Substitutions in a minibinder against mouse interleukin-1 alpha

The target is mouse interleukin-1 alpha: SAPYTYQSDLRYKLMKLVRQKFVMNDSLNQTIYQDVDKHYLSTTWLNDLQQEVKFDMYAYSSGGDDSKYPVTLKISDSQLFVSAQGEDQPVLLKELPETPKLITGSETDLIFFWKSINSKNYFTSAAYPELFIATKEQSRVHLARGLPSMTDFQIS

The starting binder is: SNAELAEQFMNFATEFIREQRAGIAAGEGDPDERQRDADAFLRWAQHHLSPDDFQEVLRRLAQ

Predicted structure:
Amino acid sequence: SAPYTYQSDLRYKLMKLVRQKFVMNDSLNQTIYQDVDKHYLSTTWLNDLQQEVKFDMYAYSSGGDDSKYPVTLKISDSQLFVSAQGEDQPVLLKELPETPKLITGSETDLIFFWKSINSKNYFTSAAYPELFIATKEQSRVHLARGLPSMTDFQIS
Amino acid sequence: SNAELAEQFMNFATEFIREQRAGIAAGEGDPDERQRDADAFLRWAQHHLSPDDFQEVLRRLAQ
Repeated sequence: SAPYTYQSDLRYKLMKLVRQKFVMNDSLNQTIYQDVDKHYLSTTWLNDLQQEVKFDMYAYSSGGDDSKYPVTLKISDSQLFVSAQGEDQPVLLKELPETPKLITGSETDLIFFWKSINSKNYFTSAAYPELFIATKEQSRVHLARGLPSMTDFQIS
Repeated sequence: SNAELAEQFMNFATEFIREQRAGIAAGEGDPDERQRDADAFLRWAQHHLSPDDFQEVLRRLAQ
């Protein structure tokens, strides 16, 4: 009962933006862009056309667990939020009417825990513990536990 | 740039904490919850900003 109880009791309340209009590059130096299927994100190397996606990051409070930094990630100048779908599944861009003020229950797929260590950035899924936002060579952005997928990003 | 992102965060943190303090002073919402949120966001700032940038946030809040 412990995993269900702890996960279902958490409420994530919007605090503020923490980063705006930033780019994420993976450790293979790939750039993230919106896939031809606009519900997904893909990676590729250097694009002179400036087709890279910019993100906004919103901070949330979880009411008592200070060791984690809950965020949502949105494509800048849109209402498209990154949503975790499961192990080895591409993240889905979900359109919402506004930035959620309160996230609980089934909307927890929108929450990622941001960790920054030695200028590397990691995003673990609240809905799928132990899974990270991850990339492979020229593939869709997805969730993975680690290698062979890359899980560390540079933000700029 | 990283410097631009850090400046953004300093501005957002200062603004958010001032908003919580203003809400407490105006008797709006739950003052304990607002104080906890302000404290939480300061911990966010301390963790994600350089020491110099964090001190600048503290200096701005003391004004």

Every structure and effect on binding here is a computed prediction, presumably a reasonable guess but not a measurement.

The first step is H47W, in the binder's second helix, where the histidine rests against target Y69. If this substitution were made, binding would probably be weakened. The tryptophan still meets Y69, so its larger ring seems to add bulk without finding a new partner.

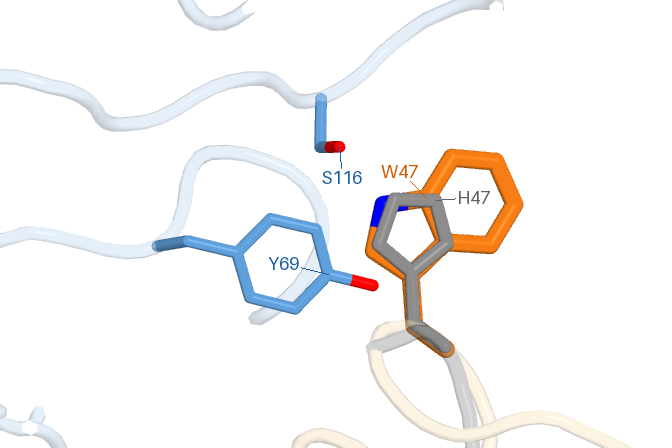
H47W beside target Y69 and S116, with the old side chain in gray, the new one in orange and target residues in blue. Here and below, any dashes link polar atoms that lie close in one sampled model; the text counts only contacts that most of the models share.

F9L changes a phenylalanine in the first helix that lies against target V18 and R19. Assuming the binder acquires it, the complex is predicted to be far less stable. Leucine keeps V18 but loses R19, suggesting that this shorter, branched side chain lacks the necessary reach.

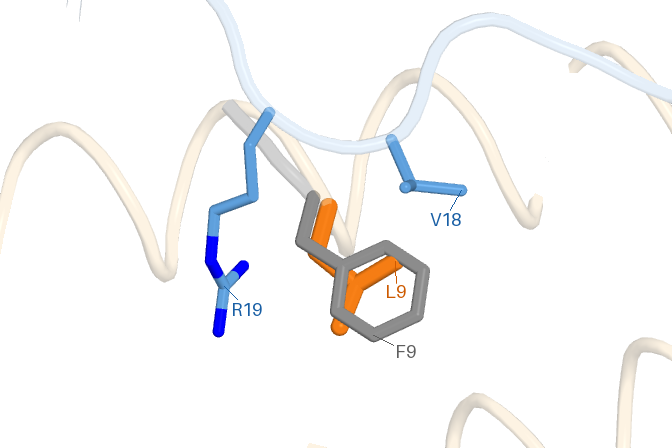
F9L with target V18 and R19.

Q8N+F9I varies the same position along with binder Q8, which hydrogen-bonds to the backbone of target Q20. The predicted outcome is a greatly destabilized complex. The binder cannot be placed reliably on the target, so there are no new contacts to interpret. Both side chains become shorter, and either could be responsible.

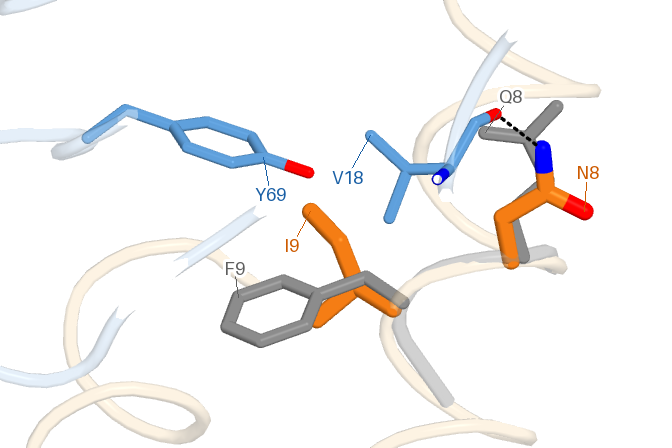
Q8N+F9I near target V18 and Y69, with the old binder overlaid on the new pose.

F9M+F12A replaces two aromatic rings, since binder F12 sits a turn beyond F9 and covers target K16, L17 and V18. With both substitutions, binding would probably improve. M9 touches target R19 and reaches W114, while A12 stays against K16 and V18. Binder H47 and H48 also gain hydrogen bonds to the backbones of target S116 and W114, respectively. A flexible chain and a smaller neighbor may let the helices settle better, though neither substitution can be credited alone. This variant replaces the starting binder as the reference.

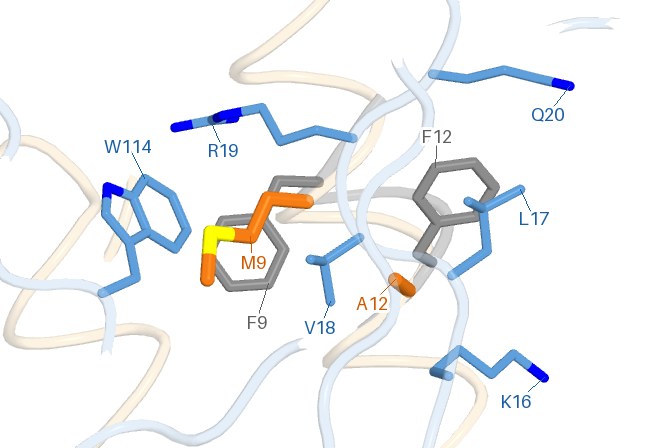
F9M+F12A with target K16 through Q20 and W114.

W44F alters a second-helix residue nestled among target M15, A59, Y69, P70, V71 and W114. Once the binder carries it, the complex is expected to be far more stable. Phenylalanine gives up M15 and P70, picks up target V18 and keeps the rest. The smaller ring presumably fits this hydrophobic patch more comfortably, and it joins the reference.

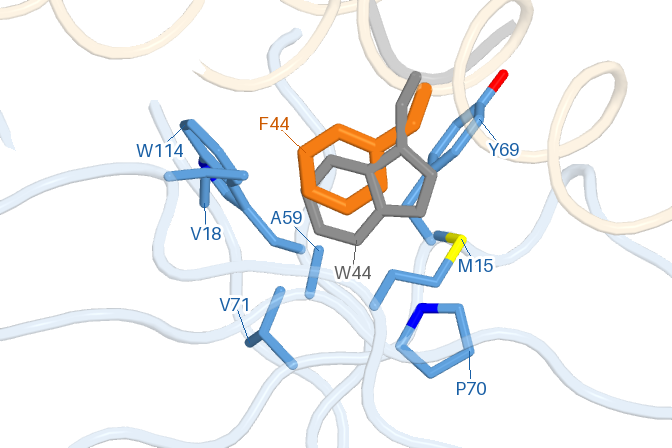
W44F among target M15, V18, A59, Y69, P70, V71 and W114.

Next comes L5H+R43L. Binder L5 touches target R19, F22, I155 and S156, and binder R43 forms a salt bridge with target D66. In the prediction, the pair slightly stabilizes the complex. H5 loses I155 but hydrogen-bonds to target R19 and the backbone of Q20, while L43 leans on D66 without the salt bridge. Histidine's ability to both pack and hydrogen-bond may explain the small gain. Both substitutions are carried forward.

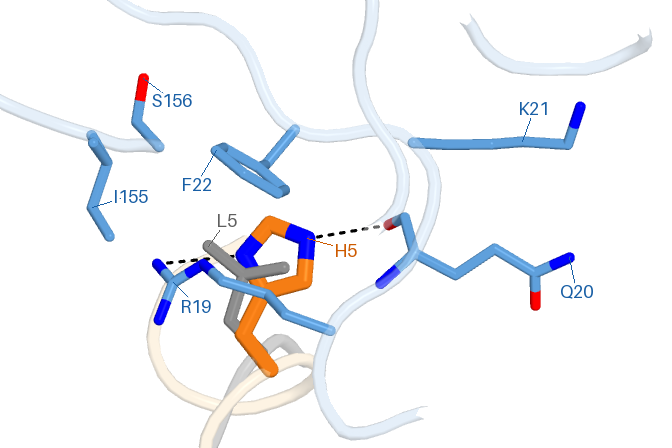
L5H with target R19 through F22, I155 and S156.

F16M+L43I changes binder F16, which lies over target M15 and K16, and the leucine beside target D66. If these substitutions were made, binding would probably suffer. Both new residues keep the same partners, but binder E15 loses its salt bridge to target K16. The phenylalanine ring may help position that lysine, although the isoleucine could also contribute.

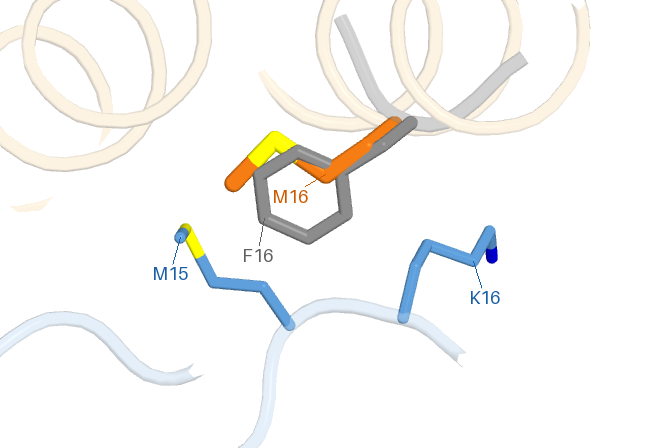
F16M with target M15 and K16.

F16Q+F41L replaces both binder rings that touch target M15 and K16, with F41 also reaching target V18. Assuming the binder takes on both changes, the modelled complex is much less stable. Each new side chain retains only M15. Less nonpolar cover over this target strand is a plausible cause, though this step cannot separate the two positions.

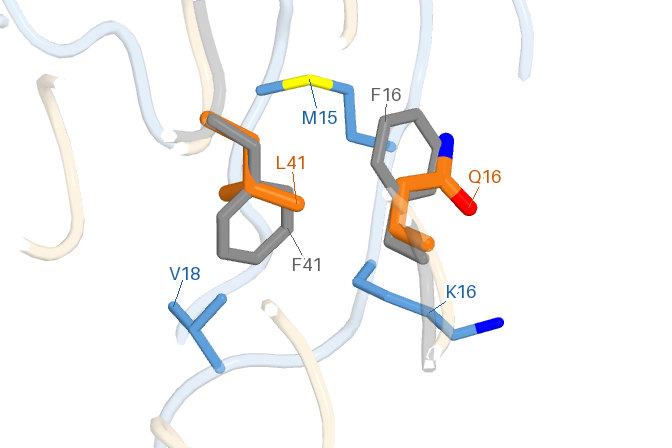
F16Q+F41L with target M15, K16 and V18.

In E19Q+A40Y, binder E19 starts out in a salt bridge with target K16, and binder A40 only grazes target S61 and D66. The computed outcome is a destabilized complex. The tyrosine reaches target M15, S61, D65, Y69 and P70, hydrogen-bonding to D65 and the Y69 backbone, while the glutamine hardly meets K16. The lost charge pair may outweigh the new contacts, or the tyrosine may crowd the interface.

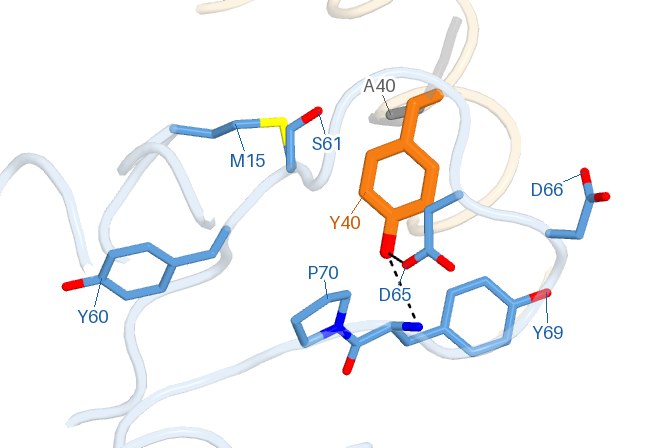
A40Y among target M15, S61, D65, D66, Y69 and P70.

F41M+F44M exchanges two second-helix rings for methionines. F41 contacts target M15, K16 and V18, and F44 contacts target V18, A59, Y69, V71 and W114. With this pair, binding would probably be about the same. M41 keeps M15 and V18, while M44 sits against target A59, Y69 and P70. Flexible hydrophobic chains apparently stand in adequately here, but the reference stays as it is.

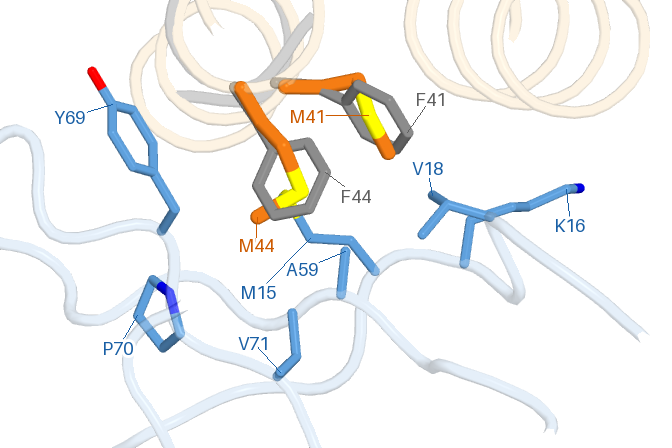
F41M+F44M with target M15, K16, V18, A59, Y69, P70 and V71.

Q8N+F44E changes that same F44 together with binder Q8, which now touches target V18 and R19 as well as bonding to the Q20 backbone. Should the binder acquire both, the complex is predicted to be far less stable. No dependable binding arrangement emerges. Burying a charge in a hydrophobic patch is likely to be costly, and asparagine may be too short for the backbone bond.

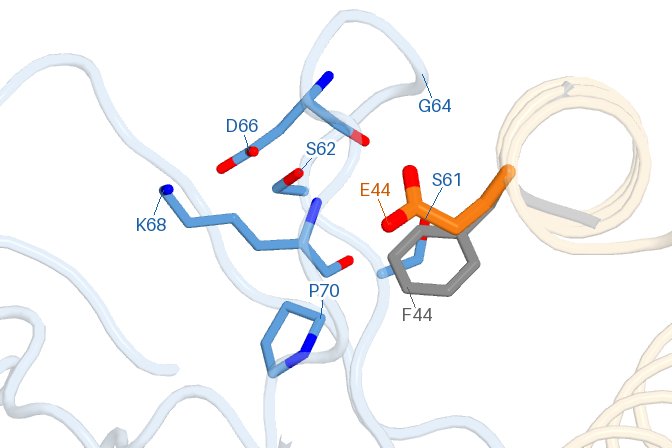
F44E near target S61, D66, K68 and P70, with the old binder overlaid on the new pose.

L43R puts arginine back in place of the leucine that touches target D66. The expected outcome is a complex of essentially unchanged stability. The arginine hydrogen-bonds to target S67 instead of re-forming its salt bridge. This position seems tolerant, which makes L5H the likelier source of the earlier slight gain. The reference keeps leucine.

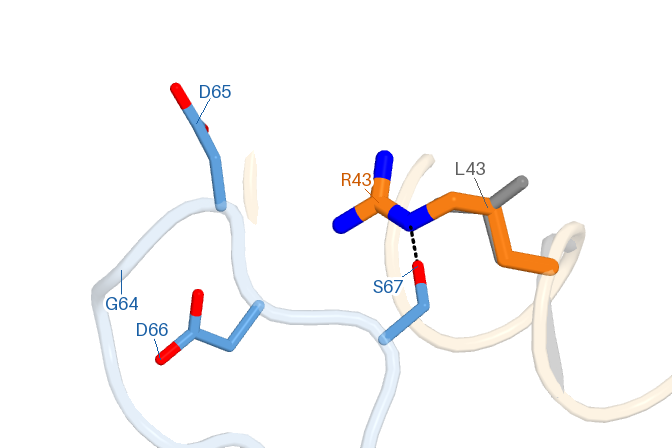
L43R beside target G64, D65, D66 and S67.

F41A removes the ring lying against target M15, K16 and V18. If it were made, binding would probably be little affected. Alanine only brushes M15, so the ring's contacts appear dispensable, pointing to F16Q as the likelier problem in F16Q+F41L. The reference retains F41.

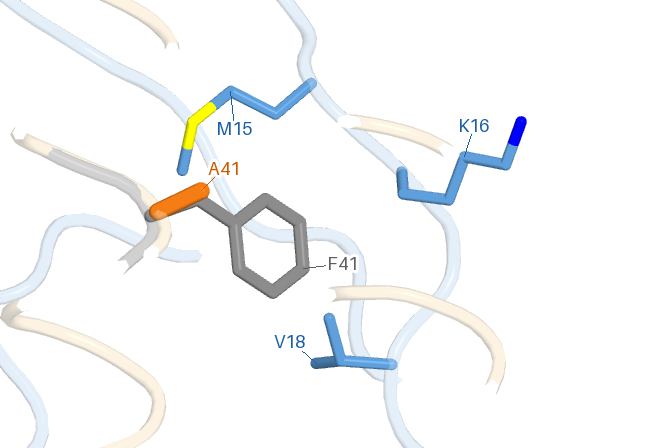
F41A with target M15, K16 and V18.

N2Y+Q8W changes binder N2, which skims target R19, I155 and S156, and the glutamine bonded to the target Q20 backbone. Assuming both are introduced, the complex is expected to be less stable. Y2 finds no lasting partner, and W8 rests on target L17 without the backbone bond. Binder H5 also loses its bond to Q20 and its contacts with target F22 and S156, suggesting that the added bulk unsettles this end of the helix.

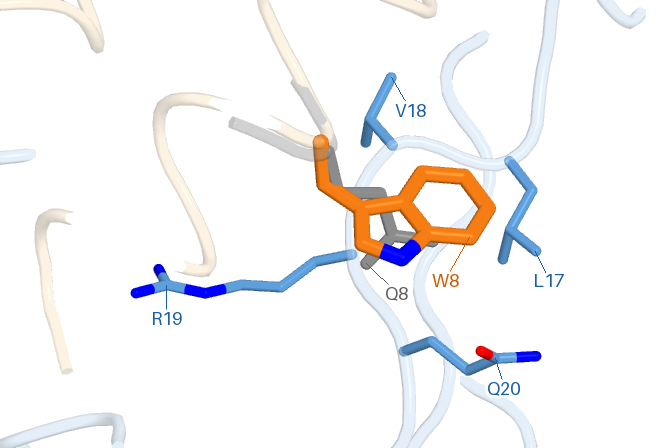
Q8W with target L17, V18, R19 and Q20.

F44M+H48F alters the ring in the hydrophobic patch and binder H48, which touches target Y69 and W114 and hydrogen-bonds to the W114 backbone. The pair is predicted to destabilize the complex. M44 contacts only target A59 and Y69, while F48 meets target Y69, W114 and S116 but cannot make the hydrogen bond. Since M44 is tolerated alongside F41M, that missing bond is the likelier cause.

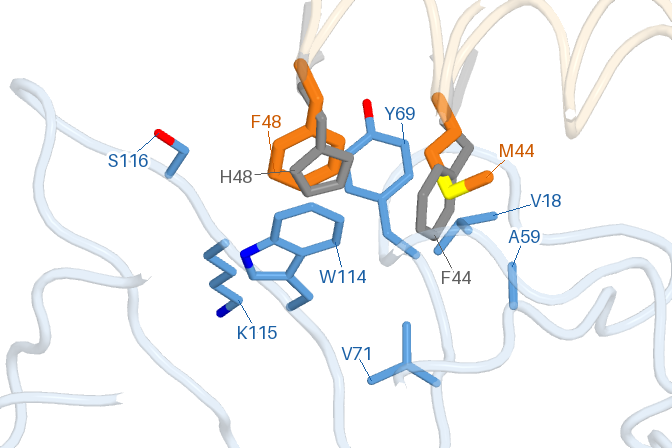
F44M+H48F with target V18, A59, Y69, V71, W114 and S116.

The best design overall carries L5H+F9M+F12A+R43L+W44F and is predicted to bind far better than the starting binder: SNAEHAEQMMNAATEFIREQRAGIAAGEGDPDERQRDADAFLLFAQHHLSPDDFQEVLRRLAQ

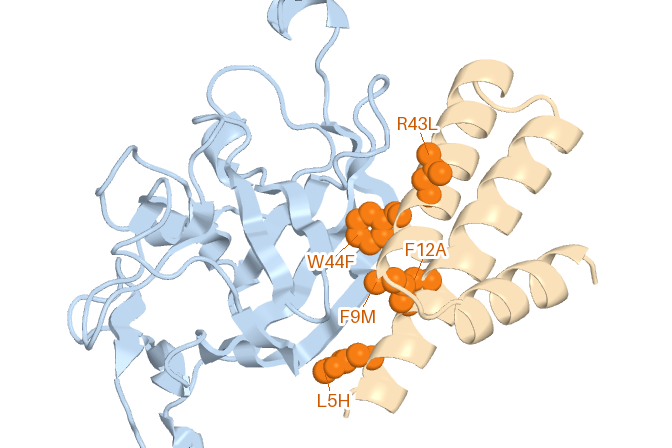
The whole final complex, with the target in pale blue, the binder in pale orange and side chains that differ from the start as orange spheres.

Against this target, the predictions favor a moderately sized hydrophobic residue at binder position 44, facing target V18, A59, Y69, V71 and W114. Phenylalanine in place of tryptophan is the clearest gain. On the first helix they favor flexible M9 paired with small A12, and an aromatic ring at position 16 over target M15 and K16.

Around that core, they favor side chains that hydrogen-bond to the target backbone: binder H5 and Q8 to Q20, H47 to S116, and H48 to W114. The best design also keeps acidic E15 and E19 beside target K16, and E33 and D37, which are never varied, beside target K13. Much of this evidence comes from paired substitutions, so individual roles remain inferences. Binder positions 41 and 43 look more forgiving.

The predictions argue against branched side chains at binder position 9 and tryptophan at 47, and, less directly, against a charge at 44 or replacing Q8, F16, E19 or H48. Extra contacts from a bulky residue, as with tyrosine at 40, do not guarantee better predicted binding.